# Designing a minibinder against holo-[acyl-carrier-protein] synthase

The target was holo-[acyl-carrier-protein] synthase from Orientia tsutsugamushi.

Target sequence: MIYGIGTDIIHIPRIEQLINKYSTKFINRILGKNEITIYQSLSIKQQTNFVAKRFAGKESVAKAIGTGITSSLLLRDIEILNNNLGKPIVYIPNAAKILLNNIKLTEYKIDISLSDDYPLAIAFTVISASI

Starting binder sequence: SEAENEAEHAKYEAEVQGLEAEVAEVEAIGSQGGSREERQRKAKAVYGKLKALLDRTQARFDESDKKAKTLRLQLEVLMDKMLIEMQKASRNEQ

A model of the two together, with the target as the first chain:
Amino acid sequence: MIYGIGTDIIHIPRIEQLINKYSTKFINRILGKNEITIYQSLSIKQQTNFVAKRFAGKESVAKAIGTGITSSLLLRDIEILNNNLGKPIVYIPNAAKILLNNIKLTEYKIDISLSDDYPLAIAFTVISASI
Amino acid sequence: SEAENEAEHAKYEAEVQGLEAEVAEVEAIGSQGGSREERQRKAKAVYGKLKALLDRTQARFDESDKKAKTLRLQLEVLMDKMLIEMQKASRNEQ
């Protein structure tokens, strides 16, 4: 069963401007610790796309949960990392896991797809119940 | 309307640009040999303006508004910068 879906679209040039103006101060509000490590290993051209996809991705995850980004569910608290095949994997904080458990969604999958075609980045998230 | 929403974004973006310049002025005080009291006072004033604009942005635009999302992030970054300047001034006074 599908519990929720989320989509988000962002303008990459807007993200680029904010990265250029604020550098690490902006990045630290979007990216989690493990994502910052990956970000730092990327070329400058790749860094903007990485951040834009993560911003759209995390917004889409929060929409699929049903809360959106709130004071209790920050962008940096959601991490999107790749497995060995390059598939994006979503990790949500304990606060979000507790929220899903409170609505009786104890067995679930979070699937995400990220794409970009300049000047846009898009994300799609599906949360499905295992039972 | 889309045209009205775009004009409103431009107004808010211009206000953010003005406050961005004020933030830069505060950050420059310490490196220019400015007084600790002047830096603290200006940082506190600019923080208040940033907070008021953040609140207005949240009230004016839906949470799903794409430009408002990035404006709020920008404002939060600027507010963090002013908190750091206020902490530096406060720490040095002790």

Every effect below came from comparing predicted complexes, so structures and outcomes alike were computed, not measured.

## 1. S31G/Q32E/E76D

The S31G/Q32E/E76D variant was predicted to bind just as poorly as the starting design. Two swaps lay in the binder's first helix, and the other shortened an acidic side chain in its third. Neither sequence could be placed reliably on the target, leaving no contacts to compare. The starting design was retained.

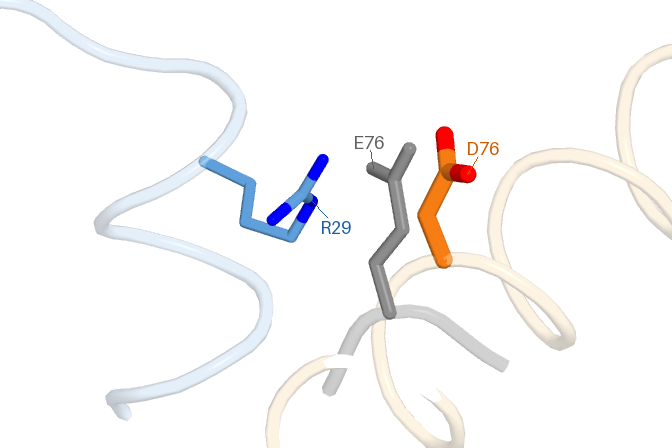
E76D is shown with target Arg29, with the old side chain in gray, the new one in orange and the target residue in blue. The close-ups each come from a single predicted structure, whose polar contacts are dashed; a bond that most other predictions lack is treated as absent in the text.

## 2. S64D/Q74E/L78M

The predicted consequence of S64D/Q74E/L78M was strengthened binding. The binder, previously unplaced, now took up a defined position. In its third helix, Glu74 formed a salt bridge with target Lys21, hydrogen-bonded to target Tyr22 and lay against target Leu18 and Tyr22. Binder Met78 rested on the same tyrosine. In the preceding loop, Asp64 paired with target Lys63, although it also sat near the negative charge of target Asp8.

Both new acids offered the target's lysines a charge that serine and glutamine lacked. That plausibly helped, but no single swap could be credited. All three were carried forward in the best design so far.

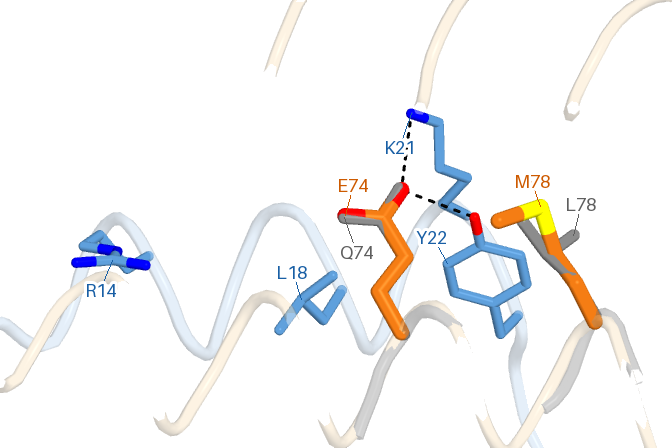
Q74E and L78M are shown with target Arg14, Leu18, Lys21 and Tyr22.

## 3. D80M/R91E/E93Q

The D80M/R91E/E93Q variant was dropped, as it was modelled to bind far worse than the best design so far. Binder Asp80 had formed a salt bridge with target Arg29, whereas Arg91 and Glu93, at the end of the same helix, had no lasting partners. After the swaps, the binder's placement was uncertain. Losing the salt bridge was the simplest explanation, since methionine carries no charge.

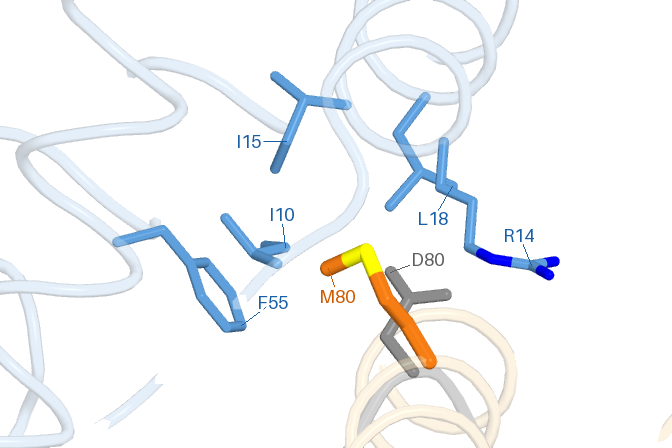
D80M is shown with the old binder laid onto the new pose, beside target Ile10, Arg14, Ile15, Leu18 and Phe55.

## 4. E13L/L71F/E74N

E13L/L71F/E74N was evaluated for its predicted effect on binding, and the call was strongly unfavorable. In the best design so far, Glu13 had no steady partner and Leu71 only grazed target Arg14, while Glu74 engaged target Leu18, Lys21 and Tyr22. The variant gave no trustworthy arrangement. Asparagine, shorter and neutral, probably could not replace that glutamate, though the bulk of binder Phe71 may also have interfered.

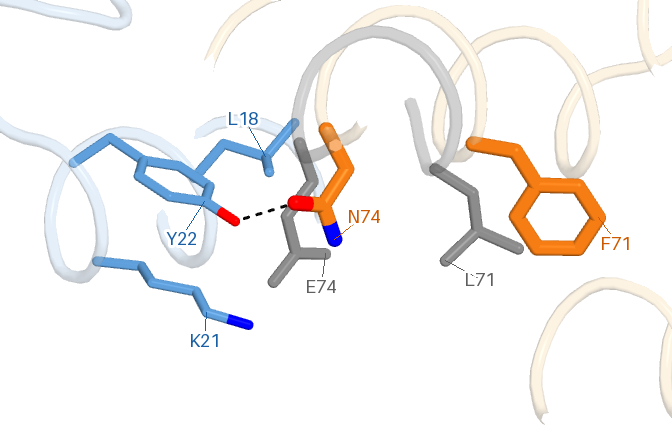
E74N and L71F are shown with target Leu18, Lys21 and Tyr22.

## 5. K66M/T70Q/V77Y

In the prediction, K66M/T70Q/V77Y rendered the binder less sticky toward the target than the best design so far. All three positions lined the third helix's contact face. Binder Lys66 had paired with target Asp8, Thr70 had hydrogen-bonded to target Arg14, and Val77 had nestled among target Tyr22, Lys25, Phe26 and Arg29. A tyrosine may have been too large for the valine's niche, but without a dependable new pose this remained an inference.

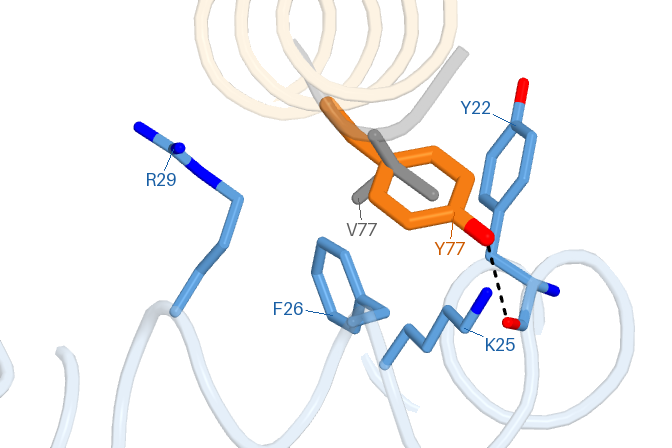
V77Y is shown with target Tyr22, Lys25, Phe26 and Arg29.

## 6. K66N/K69R/E74Y

The K66N/K69R/E74Y variant was predicted to be a far weaker binder than the best design so far. Binder Lys66 and Lys69 had both formed salt bridges with target Asp8, and Glu74 with target Lys21. The variant found no convincing position. Arginine preserved the charge at 69, but the other swaps removed charged partners for two separate parts of the target, which may have cost the helix its alignment.

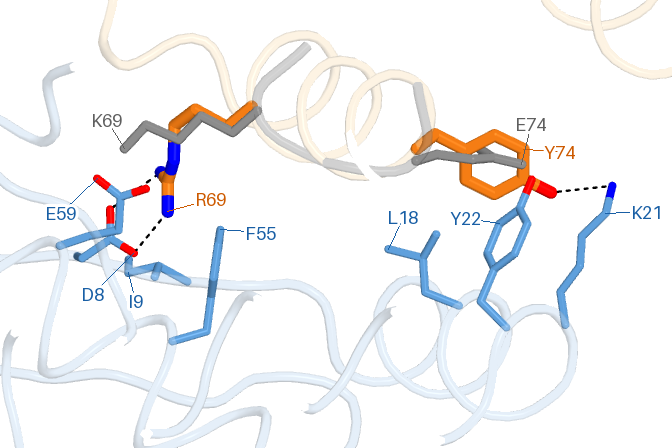
K69R and E74Y are shown with target residues including Asp8, Lys21, Tyr22 and Glu59.

## 7. Q32S/K66F/K67T

The computed consequence of Q32S/K66F/K67T was roughly preserved binding. Binder Lys66 had touched target Ile9 and paired with target Asp8, while lying close to the like charge of target Lys63. Phe66 instead leaned on target Ile10, His11 and Arg14, and binder Arg72 gained a salt bridge with target Glu59. Binder positions 32 and 67 made no consistent contact before or after. Gains and losses appeared to cancel, and the swaps were not kept.

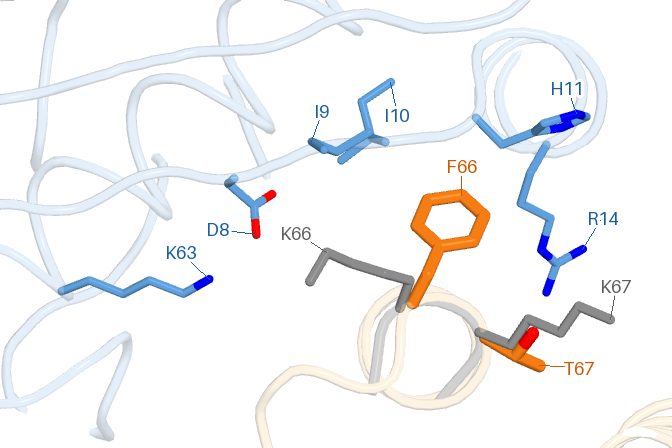
K66F and K67T are shown with target Asp8, Ile9, Ile10, His11, Arg14 and Lys63.

## 8. D64V/K67D/E74Q

The D64V/K67D/E74Q variant was discarded, with far poorer predicted binding than the best design so far. It removed the acids that had paired with target Lys63 and Lys21, and added one at binder position 67, which had lacked a regular partner. No reliable complex emerged. Glutamine is nearly glutamate's size and can still hydrogen-bond, so the result suggested that charge mattered at 74, at 64 or at both.

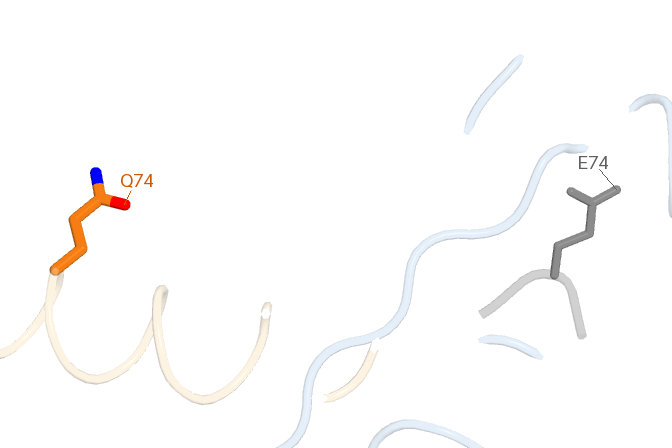
E74Q is shown with the old binder laid onto the new pose and no target residue near enough to draw.

## 9. E20R/G48A/E63S

For E20R/G48A/E63S, the call on predicted binding was unfavorable. Glu20, in the binder's first helix, had formed a salt bridge with target Lys21. Binder Gly48 in the second helix had no stable contact, and Glu63 in the loop merely brushed target Thr67, Gly68 and Ile69. The variant's position was unresolved, but an arginine at 20 could have turned attraction to the lysine into repulsion. The best design so far stood.

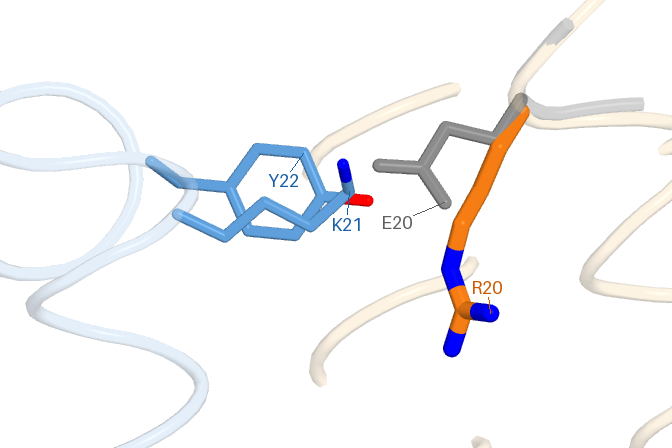
E20R is shown with target Lys21 and Tyr22.

## 10. K66E/T70V/E76D

As modelled, K66E/T70V/E76D left the binder about as sticky as the best design so far. Binder position 66 exchanged its salt bridge with target Asp8 for one with target Arg14, and added hydrogen bonds to target His11. Val70 kept threonine's packing against target Arg14 and Leu18 but lacked the hydroxyl for its hydrogen bond. Asp76 still paired with target Arg29.

Elsewhere, binder Lys67 came near the like charge of target Arg14, Leu73 lost touch with target Leu75, and Val77 with target Arg29. These costs may have offset the new bonds, and the swaps were not adopted.

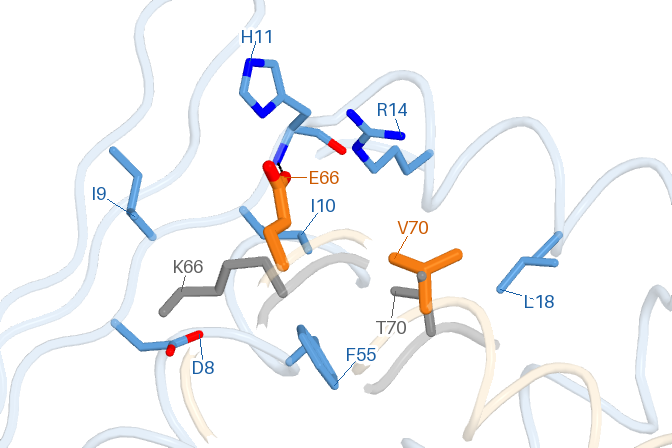
K66E and T70V are shown with target residues including Asp8, His11, Arg14 and Leu18.

## 11. E74N/M78L/E93M

The E74N/M78L/E93M variant was computed to be a much weaker binder than the best design so far. Binder Glu74 and Met78 had both rested on target Tyr22, with Glu74 also bridging to target Lys21, while binder Glu93 had no steady role. The new sequence could not be positioned with confidence. This second setback involving Asn74 pointed toward the glutamate's importance, although the return to Leu78 may have contributed.

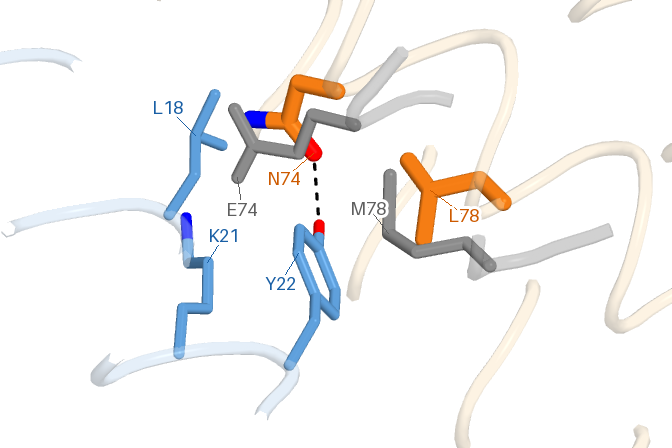
E74N and M78L are shown with target Leu18, Lys21 and Tyr22.

## 12. L73V/E74W/D80Y

The expected consequence of L73V/E74W/D80Y was greatly weakened binding. Binder Leu73 had reached a hydrophobic patch of target Phe26, Phe55 and Leu75, which the shorter valine might fill less well. The aromatic swaps also removed the acids facing target Lys21 and Arg29. With no credible pose afterward, these possible costs could not be separated, and the best design so far was unchanged.

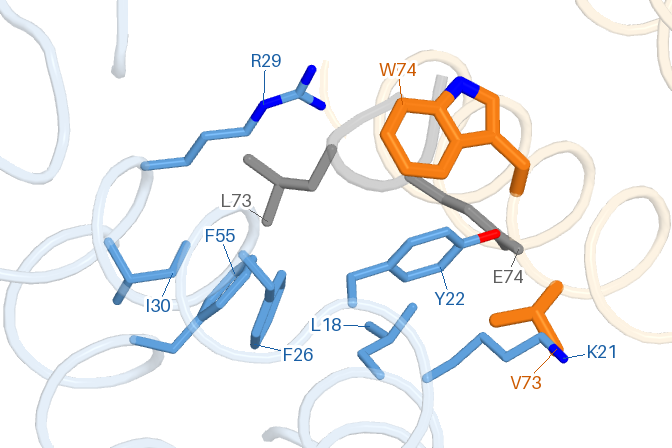
E74W and L73V are shown with target residues including Lys21, Tyr22, Phe26 and Phe55.

## 13. R36P/K66V/K81M

The R36P/K66V/K81M variant was a keeper, predicted to bind far better than the best design so far. Binder Val66 lay against target Ile10, giving up lysine's salt bridge with target Asp8 but escaping the like charge of target Lys63. Binder Lys81 had touched target Lys25, and the uncharged Met81 covered both that residue and target Tyr22. Position 36, in the binder's second helix, had no regular contact in either form.

Binder Glu27 also gained a salt bridge with target Lys25, and Lys69 a hydrogen bond to the backbone of target Ile9, while Leu73 lost target Leu75. Nonpolar side chains plausibly suited these positively charged surroundings better than lysines. Earlier variants had removed Lys66 without a gain, however, so the credit belonged to the combination, and all three swaps went forward.

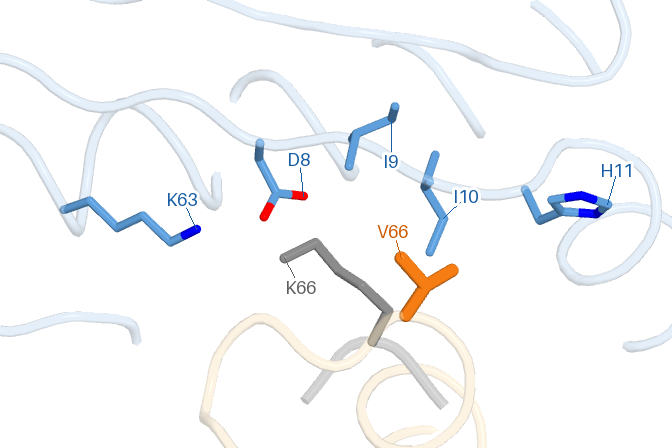
K66V is shown with target Asp8, Ile9, Ile10, His11 and Lys63.

## 14. T70E/E76Q/V77E

T70E/E76Q/V77E was judged strongly unfavorable for predicted binding, compared with the new best design so far. Binder Thr70 had contacted target Ile10, Arg14 and Leu18, Glu76 had paired with target Arg29, and Val77 had sat against the rings of target Tyr22 and Phe26. The variant had no well-defined placement. Despite the positive charges nearby, positions 70 and 77 met partly nonpolar surfaces, where burying a glutamate was probably costly.

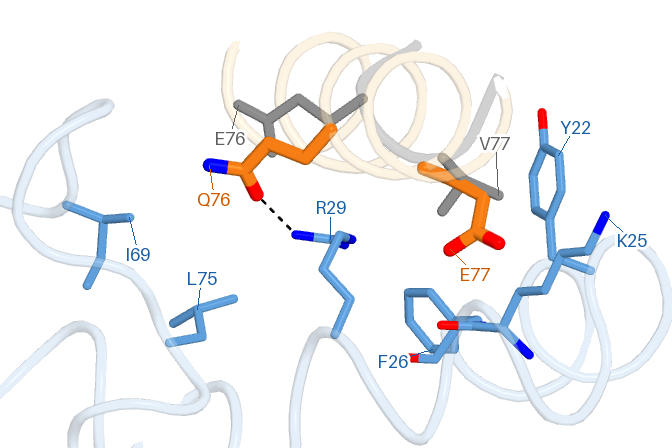
V77E and E76Q are shown with target residues including Tyr22, Lys25, Phe26 and Arg29.

## 15. K69M/L73I/E74W

K69M/L73I/E74W was predicted to make the binder far less sticky than the best design so far. The binder shifted on the target. Met69 lay on target Ile10, His11 and Arg14, without lysine's bonds to target Asp8 and Ile9. Ile73 kept target Phe26 and Phe55 but traded target Ile30 for Ile10, Ile15 and Leu18. Trp74 extended to target Lys25 and Phe26 and still hydrogen-bonded to target Tyr22, but lost the salt bridge with target Lys21.

Binder Glu20 also left that lysine for target Tyr22, and binder Glu27 switched from target Lys25 to Arg29. Broader hydrophobic contact apparently could not make up for the original charge pairs.

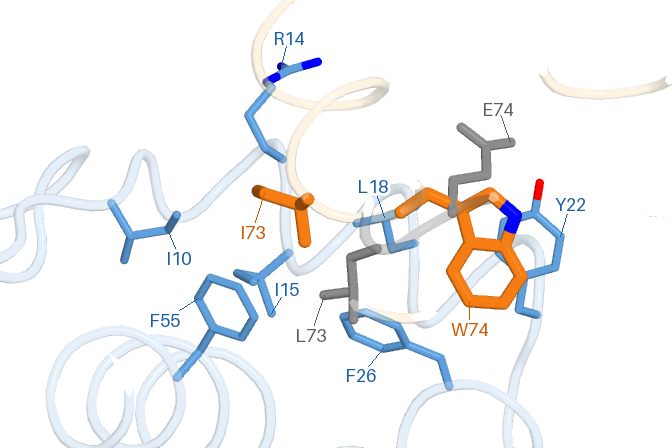
L73I and E74W are shown with target residues including Ile10, Leu18, Tyr22, Phe26 and Phe55.

## 16. L71I/E76G/I84E

The L71I/E76G/I84E variant was predicted to be a slightly stronger binder than the best design so far. Gly76 replaced glutamate's salt bridge and packing with a hydrogen bond from its own backbone to the same target Arg29. Ile71 lost leucine's faint touch on target Arg14, and binder position 84 had no persistent contact either way. Binder Leu73 gained target Leu18 and lost target Ile30, while Thr70 lost target Leu18. These contacts did not clearly explain the small gain. All three swaps were kept.

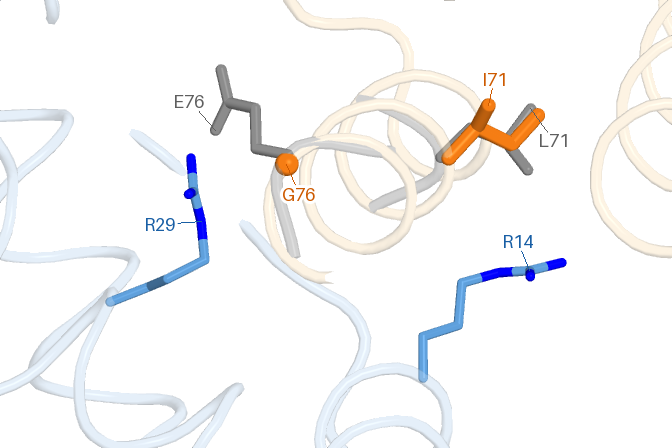
E76G and L71I are shown with target Arg14 and Arg29.

## What the predictions favored

Variant 16 was the best overall, combining S64D/Q74E/L78M, R36P/K66V/K81M and L71I/E76G/I84E. It was predicted to bind far better than the start, with moderate confidence in its interface.

Final binder sequence: SEAENEAEHAKYEAEVQGLEAEVAEVEAIGSQGGSPEERQRKAKAVYGKLKALLDRTQARFDEDDVKAKTIRLELGVMMDMMLEEMQKASRNEQ

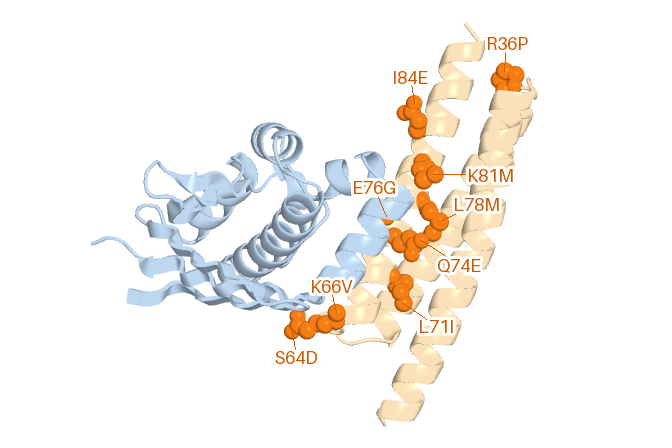
The final complex is shown with the target in pale blue, the binder in pale orange and side chains that differ from the start as orange spheres.

The predictions favored a nonpolar stripe along the binder's third helix: Leu73 against target Leu18, Phe26 and Phe55, a compact Val77 against target Tyr22, Lys25 and Phe26, and methionines at 78 and 81 around target Tyr22. Small, uncharged Val66 and Thr70 continued it over target His11 and Arg14, although position 66 tolerated quite different side chains.

Around that stripe, they favored complementary charges: binder Glu20 and Glu74 for target Lys21, Asp64 for target Lys63, Lys69 for target Asp8, and Asp80 for target Arg29. An acid at 76 was dispensable.

Because swaps always came in groups, the warnings for single positions remained inferences. The most consistent was against replacing binder Glu74, since every variant that did so was predicted to bind far worse. The predictions also disfavored variants that removed the other charges just listed, put bulk or charge at 77, or placed a long polar side chain at 70.